Swaps in a nanobody against a Burkholderiales protein

The target is the Regulator of ribonuclease activity B domain-containing protein from Burkholderiales.

Target sequence: MRKIIVAMAVLFLSTAYADRDALVIQALIANGSDTSKVHEIDFFLDFENLTQANVVAESMESQGFSVKVFENEDQTATIEAKKSLIPTLDNIHRISSYLDKLTTKHGGSYDGWGTEIVE

Starting nanobody sequence: QVQLVESGGGLVQAGGSLRLSCAASGSDKTMAEMGWYRQAPGKQREVVATSTSGGTINYADSVKGRFTISRDNDKNTVDLQMNNLKPEDTADYYCRARLNLDFGGVIFYWGQGTQVTVSS

A model of the two together, with the target as the first chain:
């Protein structure tokens, strides 16, 4: 019962590089998370300044994220945005694509996502 | 399989000191951040102190000057020296660790908590 080796290679290369989200999901499973359950997922964005961060934060709040904005000592800024969802590859890819587009439009970078283990 | 184990809690009178310790086991990677959070009865969990692996430290205003965080990156441990304790410091104290994955993801871990009670 033990090993669920979900080696479902999407043969066409969703590619190992393009599938950072798949790698995070695999790491969650390896660390004991049940990825069929809802997780409260944090998404991390970095910005050169607080003004950029606040513009993006407003957009993300309008899309249902719970957003916290932090200004760093060097006056860069970080967003930690939360959303509860089941971390399937499709669900995460949809958000990653949205965040990549949003930061391309307004500056900043989408740095990835994380969550607590849900058993 | 990362587990965080806290220790060092207990009962102490106001003005006293305690040292909390937390060790993260089950990973050969240095945690990107380790820190201490606390939750008093009926209140939300709040940050007390955090330390990044690069040495950036932050404290809540209510503990500055009284608490000192320190960490050992090689052992994945973080300690909180708590001096001049006050009754309002009474809470369950939780260790938290952030693991950054090589490919950009993050996993957060919490300990089970250790109780600190400060009597007046």
């Amino acid at each position: 019962m033990r090993k669920i080796i979900v080696a479902m290679a999407v043969l066409f290369l969703s590619t190992a590089y393009a599938d950072r989200d798949a790698l995070v999901i695999q790491a969650l499973i390896a660390n004991g998370s049940d990825t069929s359950k809802v997780h409260e997922i944090d998404f991390f964005l970095d910005f050169e300044n607080l003004t950029q961060a606040n513009v993006v934060a407003e957009s993300m709040e309008s899309q249902g994220f719970s957003v916290k904005v932090f200004e760093n000592e060097d006056q860069t800024a970080t967003i930690e945005a939360k959303k509860s969802l089941i971390p399937t590859l499709d669900n995460i890819h949809r958000i990653s694509s949205y965040l990549d587009k949003l930061t391309t439009k307004h500056g900043g970078s989408y740095d990835g996502w994380g969550t607590e283990i849900v058993e | 399989q990362v587990q965080l184990v806290e220790s060092g809690g207990g009962l102490v009178q106001a003005g006293g000191s305690l040292r909390l310790s937390c060790a993260a086991s089950g990973s050969d990677k240095t945690m990107a951040e380790m820190g201490w959070y606390r939750q008093a009865p009926g209140k939300q969990r709040e940050v007390v102190a955090t330390s990044t692996s690069g040495g950036t430290i932050n404290y809540a205003d209510s503990v500055k000057g009284r608490f000192t965080i320190s960490r050992d990156n090689d052992k994945n441990t973080v300690d909180l020296q708590m001096n001049n304790l006050k009754p309002e410091d009474t809470a369950d104290y939780y260790c938290r660790a952030r693991l950054n994955l090589d490919f950009g993801g993050v996993i957060f871990y919490w300990g089970q908590g250790t109780q600190v009670t400060v009597s007046s």

All structures and outcomes here are computed predictions, and none has been checked by experiment.

1. The starting nanobody is our template, the best design so far, and its CDR3 residue F103 rests on the target's helical L23, V24 and A27. Is binding enhanced by swapping F to K at position 103? No, predicted binding is diminished, and the template stays. The variant has no reliable pose, but a charged lysine probably suits this nonpolar patch poorly.

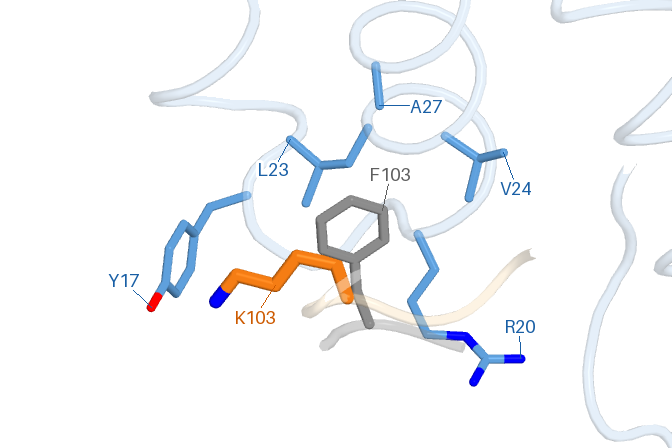
F to K at position 103, with the old side chain gray, the new one orange, and target residues, including L23, V24 and A27, blue. Each close-up shows one of several predicted models, with close polar atoms joined by dashes; some don't hold up in repeat predictions, and the text doesn't count them.

2. Does F to L at position 103, facing the same target patch, favour or disfavour binding? It disfavours binding in the prediction and is dropped. The pose is uncertain, but leucine is also hydrophobic, which suggests that the ring's size or shape matters.

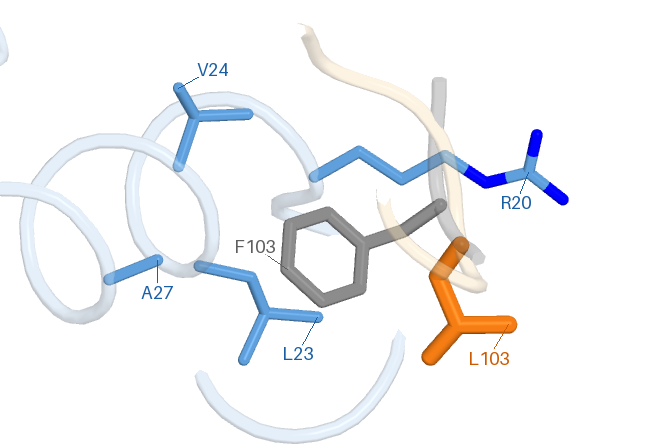
F to L at position 103, beside target R20, L23, V24 and A27.

3. This round combines R to D at position 98, F to I at 103, G to S at 104 and Y to P at 109. Besides F103's helix contact, binder R98 grazes target F44, G104 brushes target D111 to W113, and Y109 hydrogen-bonds to target N31. True or false: does the variant bind less tightly than the template? True, it is predicted to bind far less tightly, and nothing is kept. No dependable pose emerges. Losing both rings may hurt, but no swap is isolated.

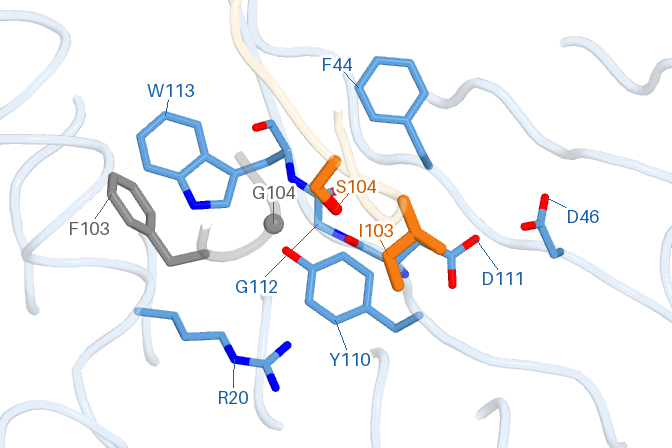
F to I at position 103 and G to S at 104, overlaid on the template's pose near target R20, F44 and W113.

4. Take F to Y at position 103, G to P at 105, V to F at 106 and Y to S at 109. Between the binder's F103 and Y109 contacts, G105 skims target V24 and W113, while V106 meets target F44 and forms backbone hydrogen bonds with target W113 and T115. Is the target now held more firmly? No, far less firmly in the model, so the template stands. Placement is unresolved, though proline and a bulky neighbour could disturb the backbone pairing.

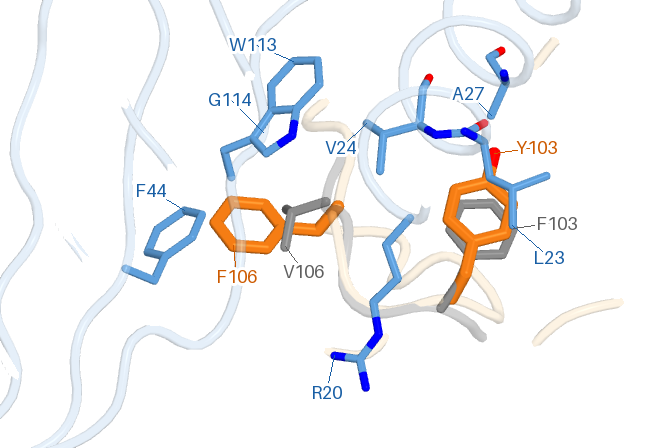
V to F at position 106 and F to Y at 103, overlaid on the template's pose near target L23, V24, F44 and W113.

5. Binder L101 leans on target V24, which F103 and, lightly, G105 also touch, while Y109 bonds to target N31. Is affinity lost with L to Q at position 101, F to I at 103, G to E at 105 and Y to F at 109? Yes, predicted affinity falls sharply, and the set is discarded. Without a trustworthy pose, we can only suspect the polar groups near the helix or the missing rings and hydroxyl that met it and N31.

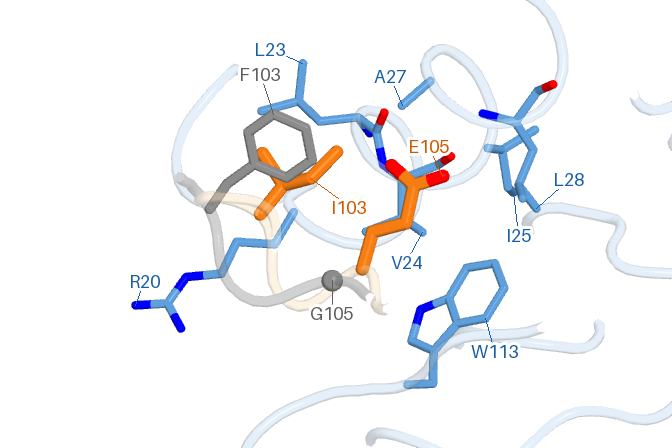
F to I at position 103 and G to E at 105, overlaid on the template's pose near target V24, L28 and W113.

6. How would G to M at position 105 alone change engagement, given that the glycine only skims target V24 and W113? It greatly weakens predicted engagement, so glycine stays. The new contacts cannot be established. The loop may need glycine's flexibility, or lack room for a side chain.

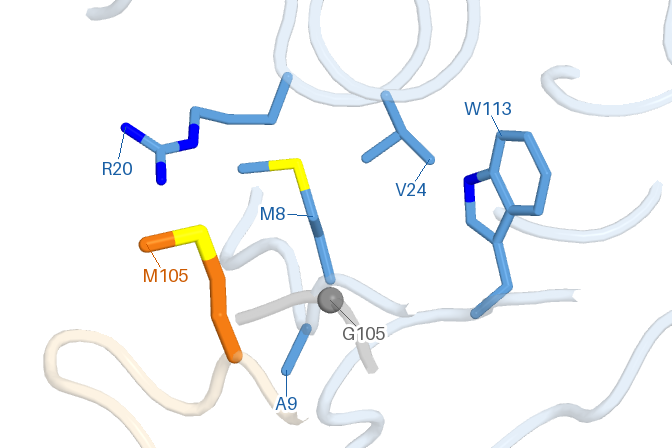
G to M at position 105, near target R20, V24 and W113.

7. Consider L to I at position 101, F to W at 103, I to R at 107 and Y to H at 109. Binder L101 and F103 cover the target helix, I107 lies against target L28, N31 and I117, and Y109 bonds to that N31. Is binding enhanced? No, predicted binding is greatly diminished, and the swaps are dropped. The complex is uncertain. Arginine in a largely nonpolar niche is one possible cause among several.

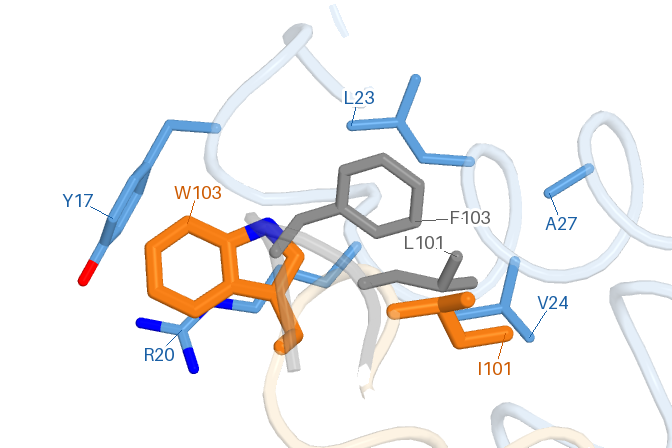
F to W at position 103 and L to I at 101, overlaid on the template's pose near target L23, V24 and A27.

8. Binder T30, in CDR1, has no lasting contact with the target. Does T to P at position 30 favour or disfavour binding? It favours predicted binding, and the variant becomes the template. Proline makes no steady contact either, but binder Y109 now also rests on target I117. Loop stiffening is conceivable, though the contacts do not explain how the effect travels.

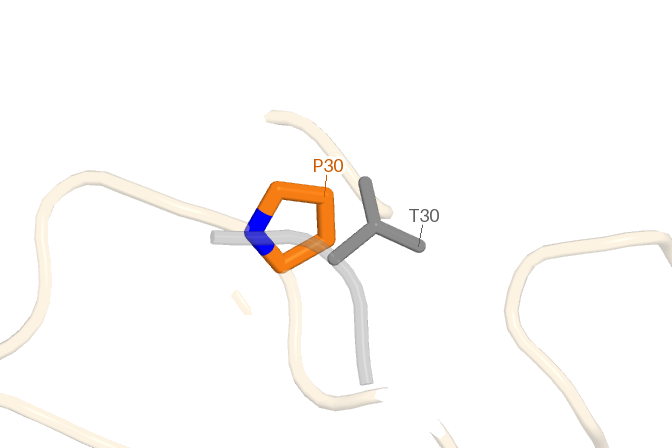
T to P at position 30, with no target residue near enough to draw.

9. Binder L101 sits against target V24. True or false: does L to E at position 101 loosen binding? True, modelled binding is far looser, and leucine stays. No clear pose results, but pressing a carboxylate against valine would probably strip away its water without offering a partner.

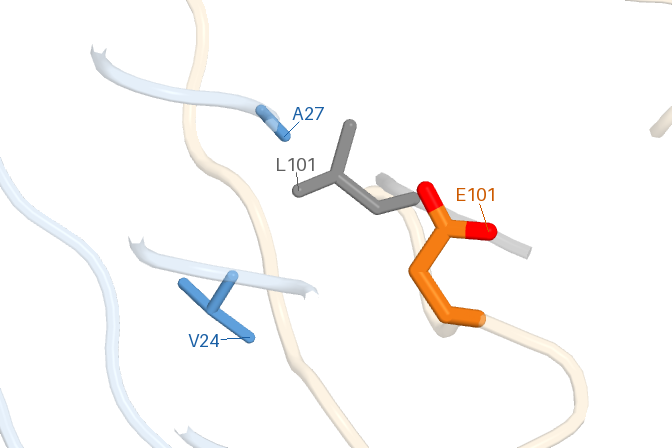
L to E at position 101, beside target V24 and A27.

10. Now take G to R at position 26, G to S at 104, G to I at 105 and F to P at 108. Binder G26 has no steady contact, G104 and G105 graze target V24, and G105 also skims target W113. Binder F108 lies across target D42, F44, T115 and E116, pairing with T115's backbone. Would you expect a firmer hold? The computed hold is far less firm, and nothing carries forward. The pose is unreliable. Proline lacks both the aromatic ring and a backbone NH, but the glycine swaps could also be responsible.

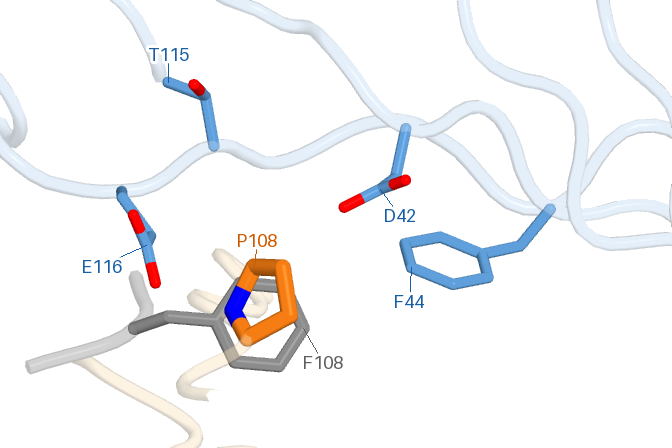
F to P at position 108, beside target D42, F44, T115 and E116.

11. This round brings P to I at position 30, T to I at 56, N to T at 58 and F to W at 108. Only F108, on the target's strands, makes steady contact beforehand. Does the variant lose affinity? Yes, predicted affinity is lost, and the template stands. Binder W108 keeps target T115 and E116 but loses D42 and F44, while the CDR1 and CDR2 positions still make no steady contact. That lost packing or the removal of P30 might matter, but the swaps cannot be separated.

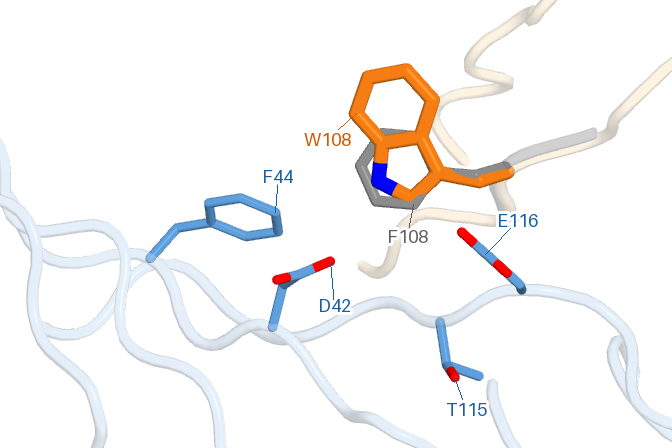
F to W at position 108, beside target D42, F44, T115 and E116.

12. Binder Y109 hydrogen-bonds to target N31 and rests on target I117. How would Y to R at position 109 change engagement? It weakens predicted engagement severely, so tyrosine remains. The variant cannot be placed with confidence. Arginine can form hydrogen bonds, but is probably a poor substitute for a ring against isoleucine.

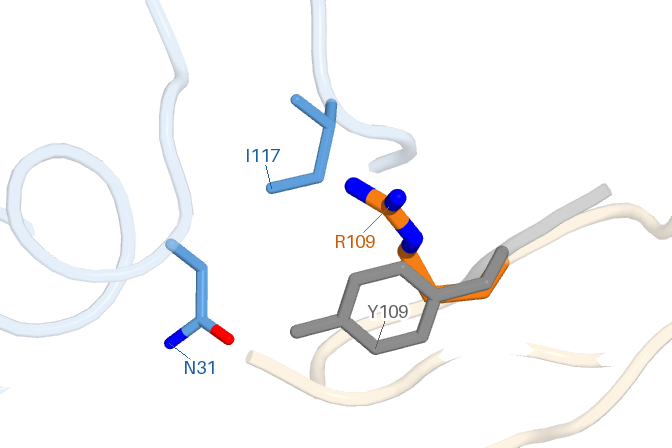
Y to R at position 109, beside target N31 and I117.

13. Consider R to Q at position 98, L to K at 99, V to I at 106 and F to W at 108. Binder R98 grazes target F44, L99 has no steady partner, and V106 and F108 both meet that F44 and pair with the target's backbone. Is binding enhanced? Yes, predicted binding is enhanced, and all four swaps enter the template. Binder Q98 has no lasting contact, K99 brushes target N31, and I106 keeps valine's contacts. Binder W108 retains phenylalanine's, adding target G114 and a backbone hydrogen bond with target I117. Fuller coverage of the strand may help, but tryptophan sits differently in round 11, and no single swap can take the credit.

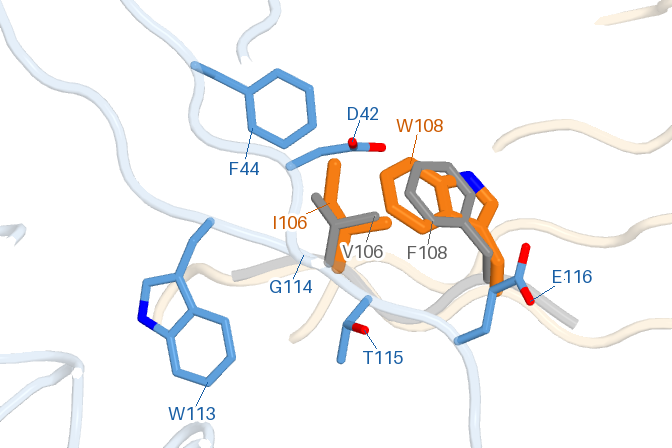
F to W at position 108 and V to I at 106, beside target D42, F44 and W113 to E116.

14. Binder K99 only brushes target N31. Does K to A at position 99 favour or disfavour binding? It favours binding in the model and joins the template. Alanine has no steady contact, but binder V2 gains a backbone hydrogen bond to target N31, while binder I107 stops touching that residue. A smaller side chain may let the nanobody's N-terminus settle there.

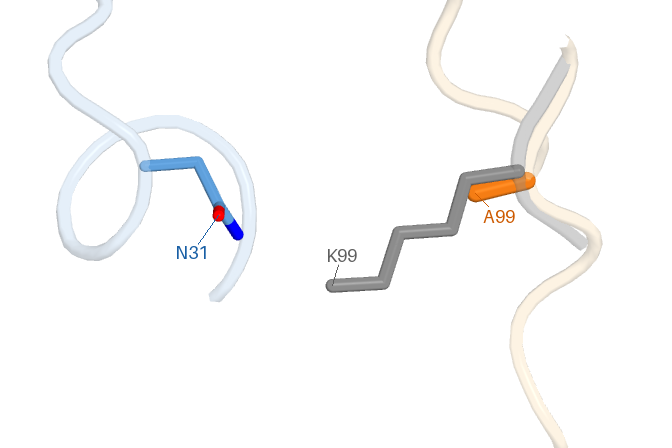
K to A at position 99, near target N31.

15. Binder F103 now rests on target L23 and V24. True or false: does E in its place, F to E at position 103, bind less tightly? True, far less tightly by prediction, and the swap is dropped. Glutamate keeps only target L23, and its charge probably suits the nonpolar surface badly.

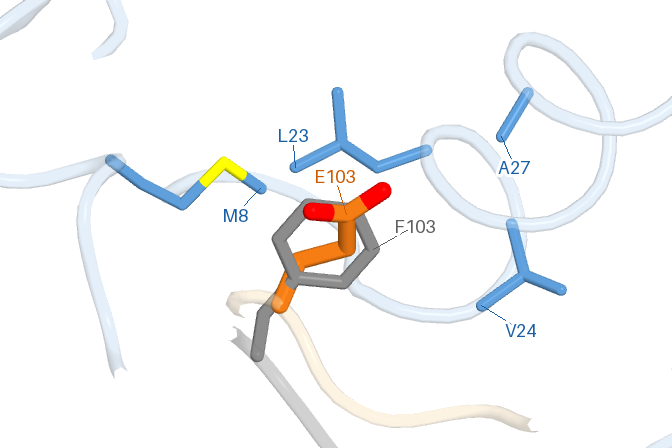
F to E at position 103 near target L23, V24 and A27, with the template overlaid on the new pose.

16. Binder R96, at the base of CDR3, lightly touches target E116. Does R to P at position 96 leave the target bound more firmly? No, the predicted hold is far weaker, and arginine stays. No convincing pose appears. Proline may distort the loop's base, and a favourable charge near target E116 may be lost.

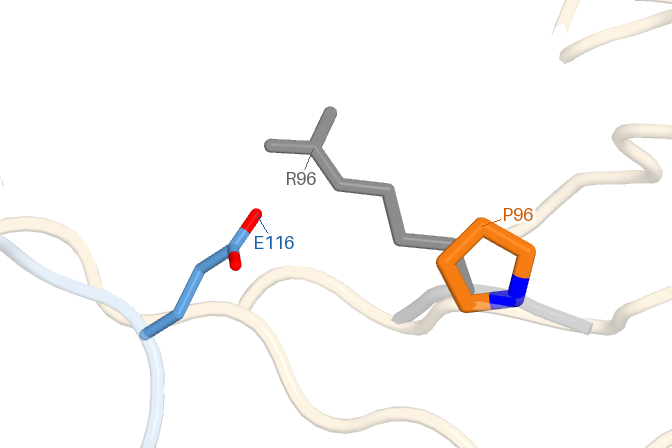
R to P at position 96, overlaid on the template's pose near target E116.

17. How would F to M at position 103, replacing the ring on target L23 and V24, change engagement? It weakens computed engagement, so phenylalanine stays. Methionine touches target R20 and L23 but loses V24, suggesting that a flexible chain covers this patch less well.

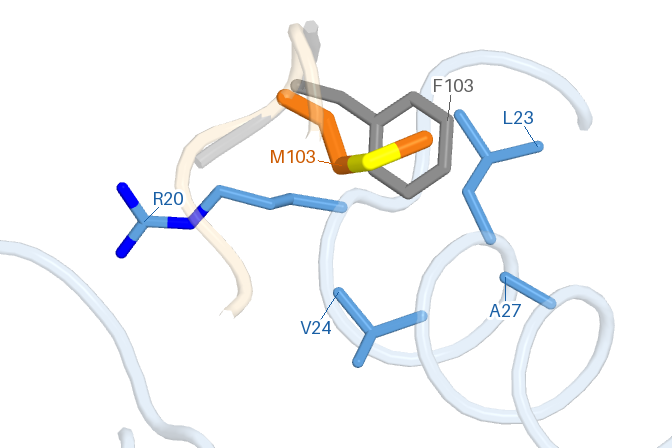
F to M at position 103, beside target R20, L23, V24 and A27.

The best design is the template from round 14, carrying P30, Q98, A99, I106 and W108. It is predicted to bind far better than the start, with a confidently modelled interface.

Final sequence: QVQLVESGGGLVQAGGSLRLSCAASGSDKPMAEMGWYRQAPGKQREVVATSTSGGTINYADSVKGRFTISRDNDKNTVDLQMNNLKPEDTADYYCRAQANLDFGGIIWYWGQGTQVTVSS

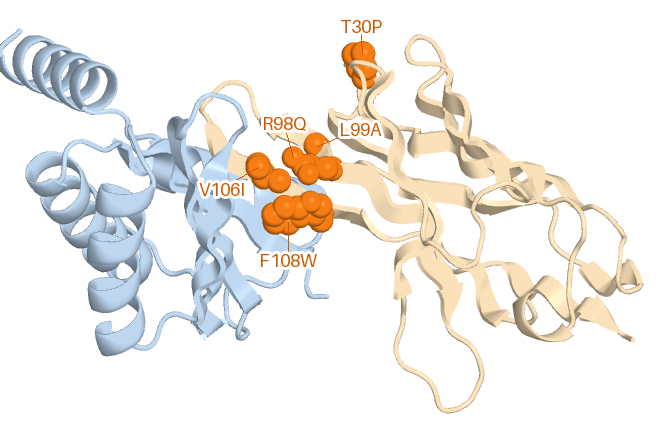
The whole final complex, with the target pale blue, the binder pale orange and side chains that differ from the start as orange spheres.

So what does this target want? The predictions favour a hydrophobic CDR3, with L101 and F103 on the target's helical L23 and V24 patch, and I107 against target A27, L28 and I117. Phenylalanine outperforms every single swap tried at 103. Binder I106 and W108, adopted as part of a group, cover target F44 and pair with the backbone of the target strand at W113 and T115. Aromatic residues that also form hydrogen bonds complete the interface: binder Y109 at target N31 and I117, and framework W110 at target E116.

Away from these contacts, the predictions favour proline at binder position 30 and alanine over lysine at 99. They argue against charge at 101, 103 or 109, bulk at 105 and proline at 96. Proline elsewhere in CDR3 also looks risky, though it appears only alongside other swaps.